Scientist: The target is a somatic embryogenesis receptor kinase 2-like protein from the PACMAD clade, possibly one domain of it.
Target sequence: MSGNNLQGPIPSEFGDLKNLISMDLYNNDISGHLPSTLGNLKSLRFLRIDQNRLTGPIPRELSGLPNLESVDFSSNDLCGTIPASGPFENVPLSSFSNNPRLKQGPGAYDARC
Starting binder sequence: MSKSEQEDFFEKNFPEGSTVKNLIKLYKSQGGSEDVEEDIAKLMLKLLKKNGIPPFKTVEEVKEWLRKQ

Modelled complex:
């Protein structure tokens, strides 16, 4: 998956993979929005989707993931606000870098999605 | 179903970038967890059934096929 020619959007059906621990999709040509169904991945600990062409907001449903430890959304075209609750409380800002339309929270809101 | 017929079925129904092709790639990247294999195989069988008469009838047949990919 990682560093491969995975094209198009992340399928919403990936939310059915309830026991998945790691989703490594970095350095691909992935486009479109992150599906909100990724919030169903209750076993997910590691999510690496950096270096793609993702757009749209980071779904708020990801803030409810009980086991998420490490994320990387950097180098995409994501928009909206950086999540600040749940697993995101301790995520370094570098995990969101190089997303020109993504804005730092908490308390900040920019609806330019 | 012969190997040639299986290849034709997958080529016609699941182009590059499709959910089934992505599930195969995701399976290959996993560390051998039986629970993850079960999840992938169940979803794959569901998608294969939506696209005609699949070469596999059970989740276990899908698992055995995945292990050979």
């Amino acid at each position: 998956m990682s560093g491969n020619n995975l094209q198009g959007p992340i399928p919403s059906e990936f939310g059915d993979l309830k026991n998945l621990i790691s989703m490594d999709l970095y350095n691909n040509d992935i486009s479109g929005h992150l599906p909100s169904t990724l919030g169903n991945l209750k076993s997910l600990r590691f999510l690496r989707i950096d270096q793609n062409r993702l757009t749209g907001p980071i779904p708020r449903e990801l803030s409810g993931l009980p086991n998420l430890e490490s994320v990387d959304f950097s180098s995409n075209d994501l928009c909206g606000t950086i999540p600040a609750s749940g697993p995101f409380e301790n995520v370094p800002l570098s995990s969101f870098s190089n997303n020109p339309r993504l804005k730092q929270g908490p308390g900040a809101y920019d609806a330019r999605c | 179903m012969s190997k040639s017929e299986q290849e034709d079925f997958f080529e016609k129904n699941f182009p590059e970038g499709s959910t089934v092709k992505n599930l195969i790639k995701l399976y290959k990247s996993q560390g051998g967890s039986e629970d993850v294999e079960e999840d992938i195989a169940k979803l794959m069988l569901k998608l294969l059934k939506k696209n005609g008469i699949p070469p596999f009838k059970t989740v276990e047949e899908v698992k055995e096929w995945l292990r050979k990919q």
The complexes are models, and how well each mutant binds is judged from those models, so nothing here is measured. Take the mutant L23K/Q30N/D39M first. What do the old residues touch?

Colleague: L23 and Q30 sit on the binder's second helix, D39 on its third. L23 lies against target F14 and L17, and Q30 only grazes target L20 and S22. D39 sits beside target L17 and N19, and hydrogen-bonds to the backbone of target K18 and N19 and to N19 itself. With all three mutations in place, computed binding goes down sharply, and the model gives no trustworthy placement from which to read new contacts. One likely factor is that methionine cannot replace aspartate's hydrogen bonds, though the three changes are not separated. The starting design remains the baseline.

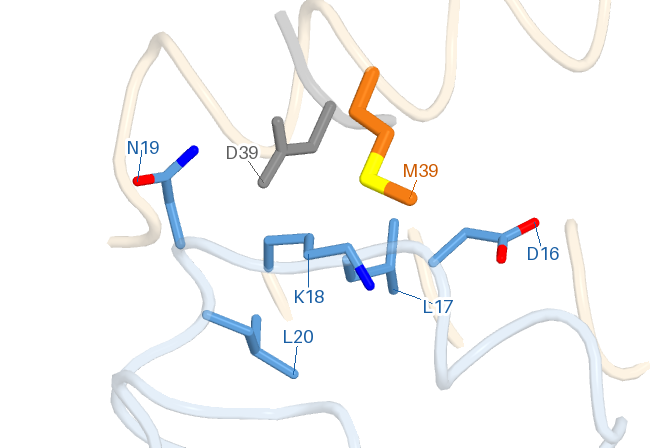
Close-up of D39M, with the variant laid onto the earlier design's pose: old side chain gray, new one orange, and target residues D16, L17, K18, N19 and L20 blue. In every panel, a dashed line is a polar contact in that particular model; the description keeps to bonds found in a majority of the models.

Scientist: Next is D35N/L43Y, both on the third helix. D35 rests against target N19, and L43 against target E13. Does a neutral amide plus an aromatic ring help?

Colleague: The mutant is strongly disfavored by the calculation, so the baseline stays. N35 still meets target N19, and Y43 touches target F14 as well as E13. Q30 gains a hydrogen bond to the backbone of target I21, while L23 loses target L17. Tyrosine is bulkier and more polar than leucine, which may suit this spot poorly, but D35N could share the blame.

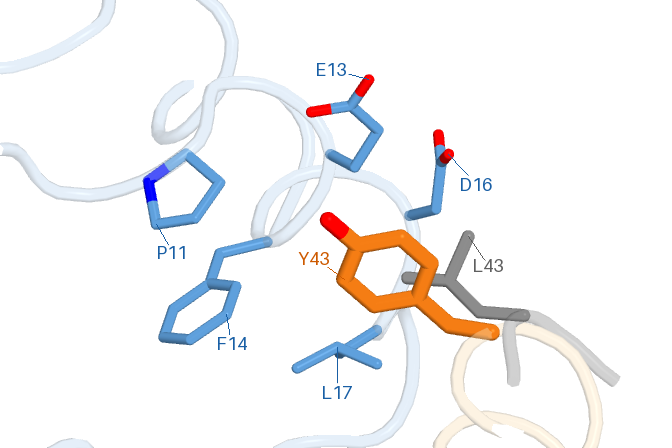
Close-up of L43Y, with target residues P11, E13, F14, D16 and L17.

Scientist: What about trimming the second helix with K25A/L26V, plus L43K on the third? K25 touches target M1, L26 touches target M1 and F14, and L43 touches target E13.

Colleague: This one is expected to be a much weaker binder, and the baseline is unchanged. No dependable pose comes out, so the new contacts are unknown. Alanine and valine are smaller than the residues they replace, so lost contact area is a plausible cause. L43K may matter just as much.

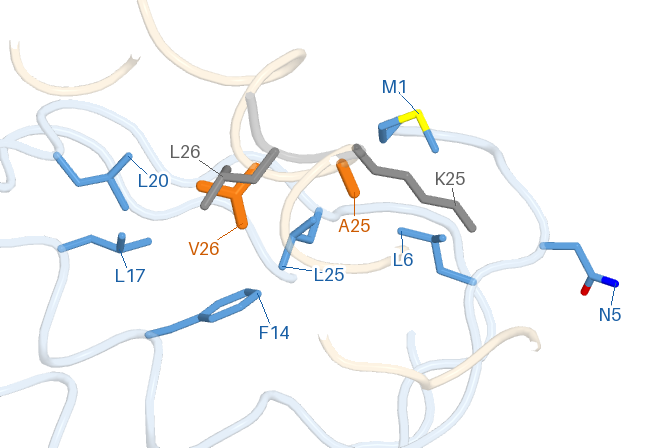
Close-up of L26V and K25A, with target residues M1, N5, L6, F14, L17, L20 and L25.

Scientist: Now two tyrosines on the third helix, D39Y/L43Y. D39 has its hydrogen bonds to target K18 and N19, and L43 its contact with target E13.

Colleague: The predicted effect is strongly negative, and the baseline holds. Once more the model cannot settle on a placement. Tyrosine is much larger than aspartate and carries no charge, so D39's polar contacts are probably hard to keep. The pair does not show which mutation costs more.

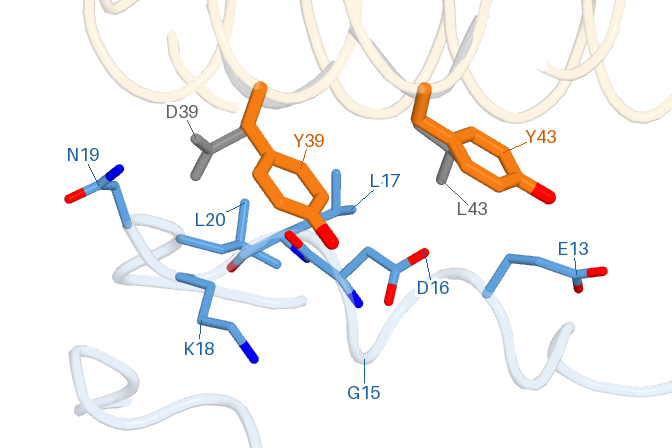
Close-up of D39Y and L43Y, with the variant laid onto the earlier design's pose and target residues E13, G15, D16, L17, K18, N19 and L20.

Scientist: Then S18E/Q30N, both on the second helix. S18 has no lasting contact with the target, and Q30 only brushes target L20 and S22.

Colleague: Computed binding goes up, and both mutations carry forward into a new baseline. N30 sits against target L20 and hydrogen-bonds to the backbone of target I21 and S22. E18 comes only loosely near target N5, L6 and Q7. Elsewhere, T19 gains target F14, L43 gains target F14 and L17, and L23 gives up L17. Asparagine's shorter amide side chain may suit this stretch of backbone better than glutamine's, though S18E arrives with it.

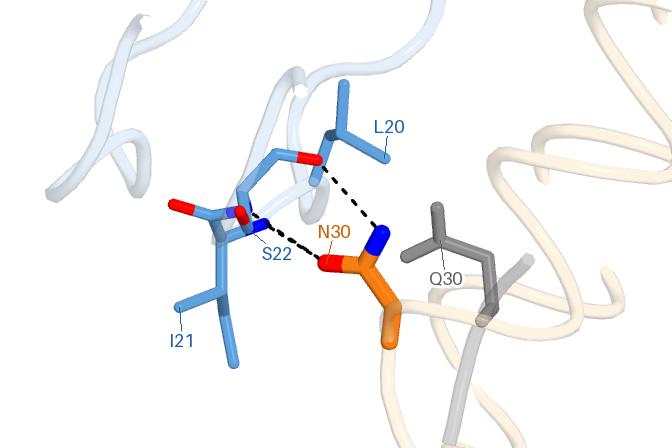
Close-up of Q30N, with target residues L20, I21 and S22.

Scientist: How does the new baseline take two arginines, L26R/K46R? L26 now lies against target F14, L20 and M23, and K46, on the third helix, forms a salt bridge with target D16.

Colleague: It clearly underperforms in silico, by a large margin, so neither arginine is kept. There is no reliable pose to inspect. K46R preserves the positive charge, whereas L26R puts a charge among nonpolar target residues. That makes L26R the likelier problem, but this is an inference.

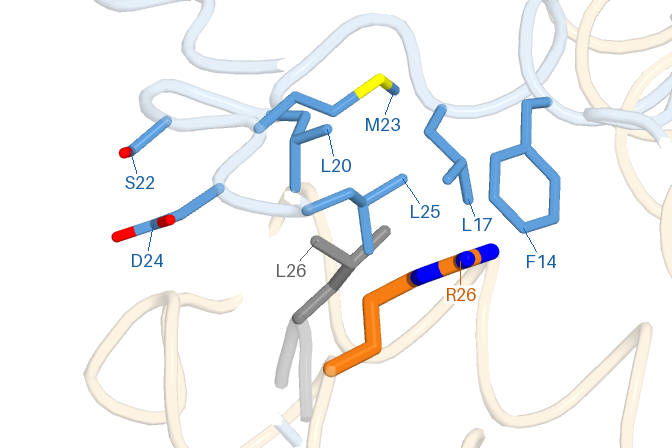
Close-up of L26R, with the variant laid onto the earlier design's pose and target residues F14, L17, L20, S22, M23, D24 and L25.

Scientist: And V36F/D39Y/L43E, all on the third helix? V36 touches target N19 and L20, D39 holds target K18 and N19, and L43 sits against target E13, F14 and L17.

Colleague: The calculation disfavors it heavily, and the baseline stands. The modelled interface is too uncertain to list contacts. L43E places a negative charge where target E13 is already negative, so repulsion may contribute alongside whatever the other two mutations do.

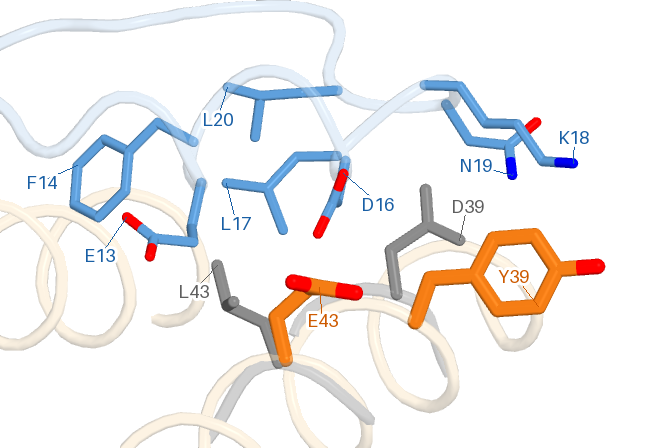
Close-up of D39Y and L43E, with the variant laid onto the earlier design's pose and target residues E13, F14, D16, L17, K18, N19 and L20.

Scientist: D8E/N30Q/I40V looks gentler. D8, on the first helix, has no steady target contact, I40 on the third just reaches target L17, and N30 has its hydrogen bonds to the backbone of target I21 and S22.

Colleague: Computed binding still goes down, though less drastically, and the baseline is kept. Q30 stays against target L20 and bonds to the S22 backbone, but its bond to I21 is gone. E8 and V40 behave much like their predecessors. K25 gains target L6, and T19 loses target F14. The missing hydrogen bond is a reasonable suspect, not an isolated cause.

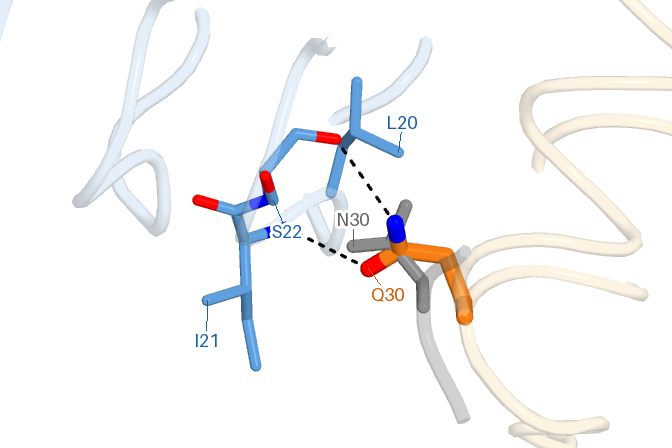
Close-up of N30Q, with target residues L20, I21 and S22.

Scientist: Try L26T/I40V/L43F. L26 touches target F14, L20 and M23, I40 skims target L17, and L43 meets target E13, F14 and L17.

Colleague: This mutant is expected to be a far weaker binder, so the baseline remains. The whole pose shifts. F43 now reaches target F14, L17, L20, M23 and L25, but T26 has only slight contact with target S22 and D24, and V40 with target L20. N30 gains target I21, T19 loses F14, N22 loses L6, and K46 loses its salt bridge with D16. Threonine is smaller and more polar than leucine, which may weaken the nonpolar contact at position 26.

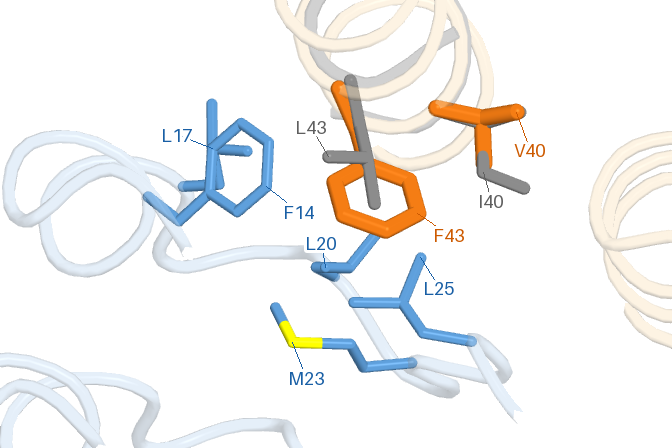
Close-up of L43F and I40V, with the old binder laid onto the new pose and target residues F14, L17, L20, M23 and L25.

Scientist: What of N30Q/D39N/L43W? N30 and D39 both hydrogen-bond to target backbone, and L43 covers target E13, F14 and L17.

Colleague: The predicted effect is negative, and large, which leaves the baseline in place. The model offers no firm arrangement. D39N keeps the size but removes the charge, so the charge may matter at 39. N30Q and L43W change at the same time, so that stays tentative.

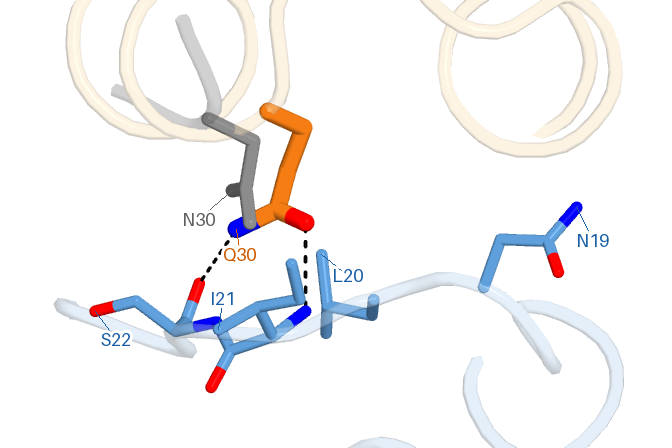
Close-up of N30Q, with target residues N19, L20, I21 and S22.

Scientist: Now T19F/K25F on the second helix with L43H on the third. T19 touches target P11 and F14, K25 touches target M1, and L43 touches target E13, F14 and L17.

Colleague: It underperforms in silico by a wide margin, and the baseline carries on. F25 reaches target M1, S2, D24 and L25, yet F19 keeps only P11 and H43 only E13 and L17. K46 and K50 lose their salt bridges with target D16 and E13, and L47 loses E13. Losing those charge pairs may outweigh the added aromatic contact.

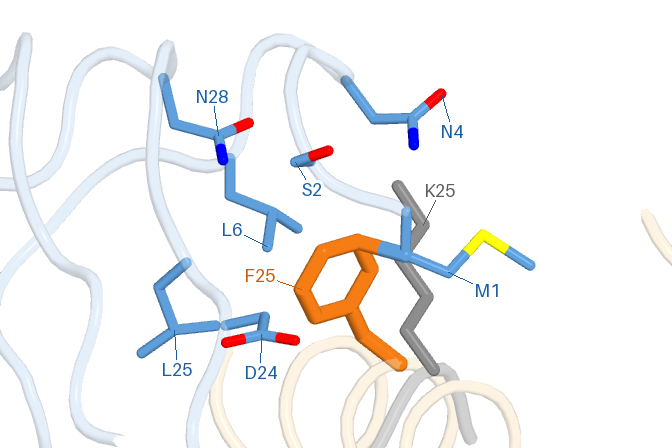
Close-up of K25F, with target residues M1, S2, N4, L6, D24, L25 and N28.

Scientist: D39P/K46E is next, on the third helix. D39 bonds to target K18 and N19, and K46 pairs with target D16.

Colleague: Computed binding falls steeply, so the baseline is unchanged. P39 touches only target L17, and E46 has no steady contact. The backbone of D35 gains a hydrogen bond to target N19, while L47 loses target E13. Proline's side chain cannot form hydrogen bonds, which probably hurts, although K46E also gives up a salt bridge.

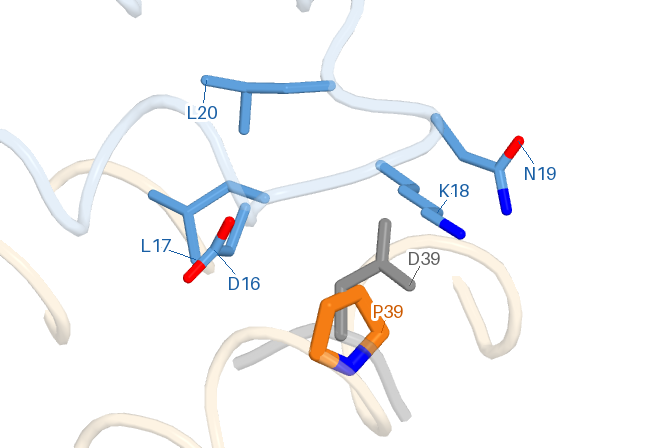
Close-up of D39P, with target residues D16, L17, K18, N19 and L20.

Scientist: And K25W/N30G/K46E? K25 touches target M1, N30 bonds to the backbone of target I21 and S22, and K46 pairs with target D16.

Colleague: The mutant is disfavored by the calculation, plainly but not hugely, and the baseline stays. W25 spreads over target M1, N4 and L6, while G30 and E46 hold nothing steadily. T19 loses target F14, and L26 loses target L20. Glycine has no side chain to replace asparagine's hydrogen bonds, one likely cost among several.

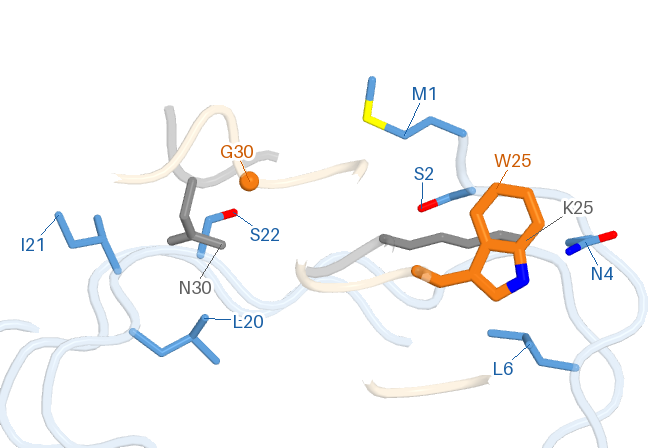
Close-up of K25W and N30G, with target residues M1, S2, N4, L6, L20, I21 and S22.

Scientist: Consider N22M/S29N on the second helix with D35K at the third. N22 touches target L6, F14 and L25, S29 just meets target S22, and D35 touches target N19.

Colleague: It outperforms the baseline in silico, and all three mutations carry forward. M22 lies against target L6, F14 and I30. N29 contacts target D24 and hydrogen-bonds to its backbone, and K35 still touches N19. Methionine's nonpolar side chain probably suits its largely nonpolar neighbors, but N29's new bond could contribute as much.

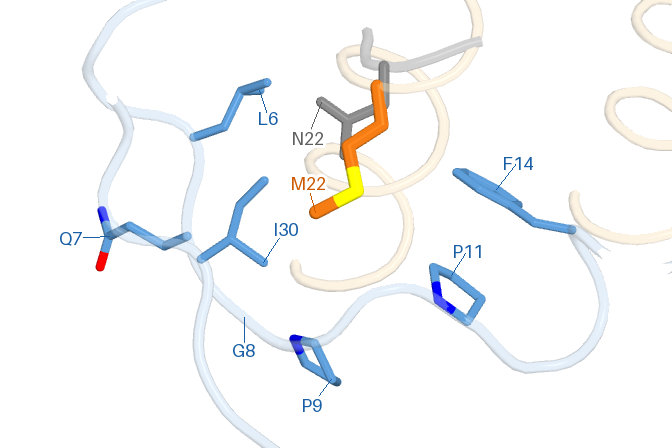
Close-up of N22M, with target residues L6, Q7, G8, P9, P11, F14 and I30.

Scientist: F14K/I53L/P54E changes binder residues that never steadily touch the target: 14 on the second helix, 53 and 54 in a loop. Does anything move?

Colleague: The calculation favors this mutant, so these three join the baseline. None of the new side chains gains a steady target contact, so the contacts do not explain the improvement.

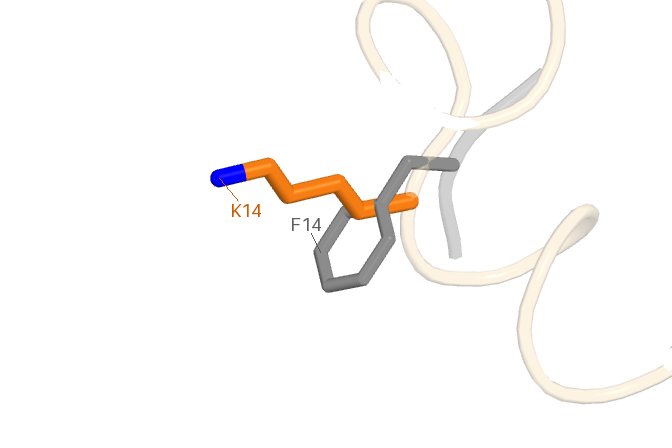
Close-up of F14K, with no target residue close enough to be drawn.

Scientist: Then L23M/D39Y/K50Y. L23 touches target F14, D39 bonds to target K18 and N19, and K50 forms a salt bridge with target E13.

Colleague: Predicted binding drops sharply, and the baseline stays as it is. No pose is dependable enough to describe. Tyrosine at 50 cannot keep lysine's positive charge, and tyrosine at 39 loses aspartate's negative one, so lost polar pairing is a fair guess.

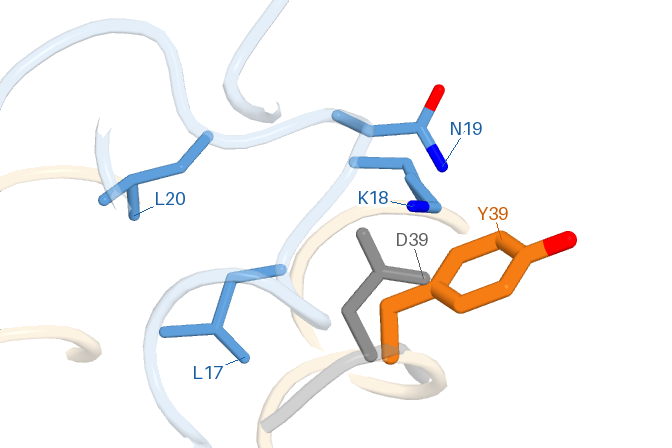
Close-up of D39Y, with the variant laid onto the earlier design's pose and target residues L17, K18, N19 and L20.

Scientist: So which design ends up as the overall best?

Colleague: The baseline that this mutant fails to beat. It carries F14K, S18E, N22M, S29N, Q30N, D35K, I53L and P54E, and is predicted to bind far better than the start.
Final binder sequence: MSKSEQEDFFEKNKPEGETVKMLIKLYKNNGGSEKVEEDIAKLMLKLLKKNGLEPFKTVEEVKEWLRKQ

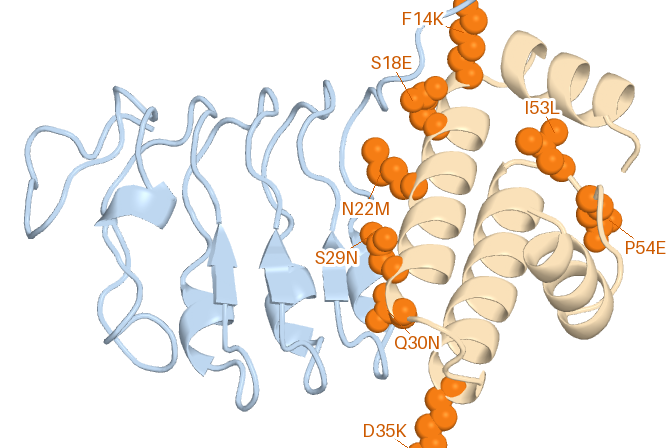
The whole final complex, target pale blue and binder pale orange, with the side chains that differ from the start as orange spheres.

Scientist: What does this target want from a binder?

Colleague: The predictions favor a nonpolar patch on the second helix, with M22, L23 and L26 around target F14. Leucine looks best at 26, since valine, arginine and threonine all appear in losing mutants. Beside the patch, N29 and N30 hydrogen-bond to the backbone of target D24, I21 and S22. At 30, asparagine looks preferable to glutamine or glycine.

On the third helix, the predictions favor keeping D39 for its hydrogen bonds to target K18 and N19. Methionine, tyrosine, asparagine and proline there all coincide with large losses. L43 also looks worth keeping: aromatic, charged and histidine replacements all lose, even when a larger ring touches more of the target. Lysines at 46 and 50 suit the acidic target residues D16 and E13, so a negative charge at 46 is best avoided. Position 35 seems more tolerant, as aspartate, asparagine and lysine all touch target N19.

Most of these mutations are tested in company, so each lesson is a lean, not a proof. Extra contact alone is a poor guide if it costs the hydrogen bonds and salt bridges around it.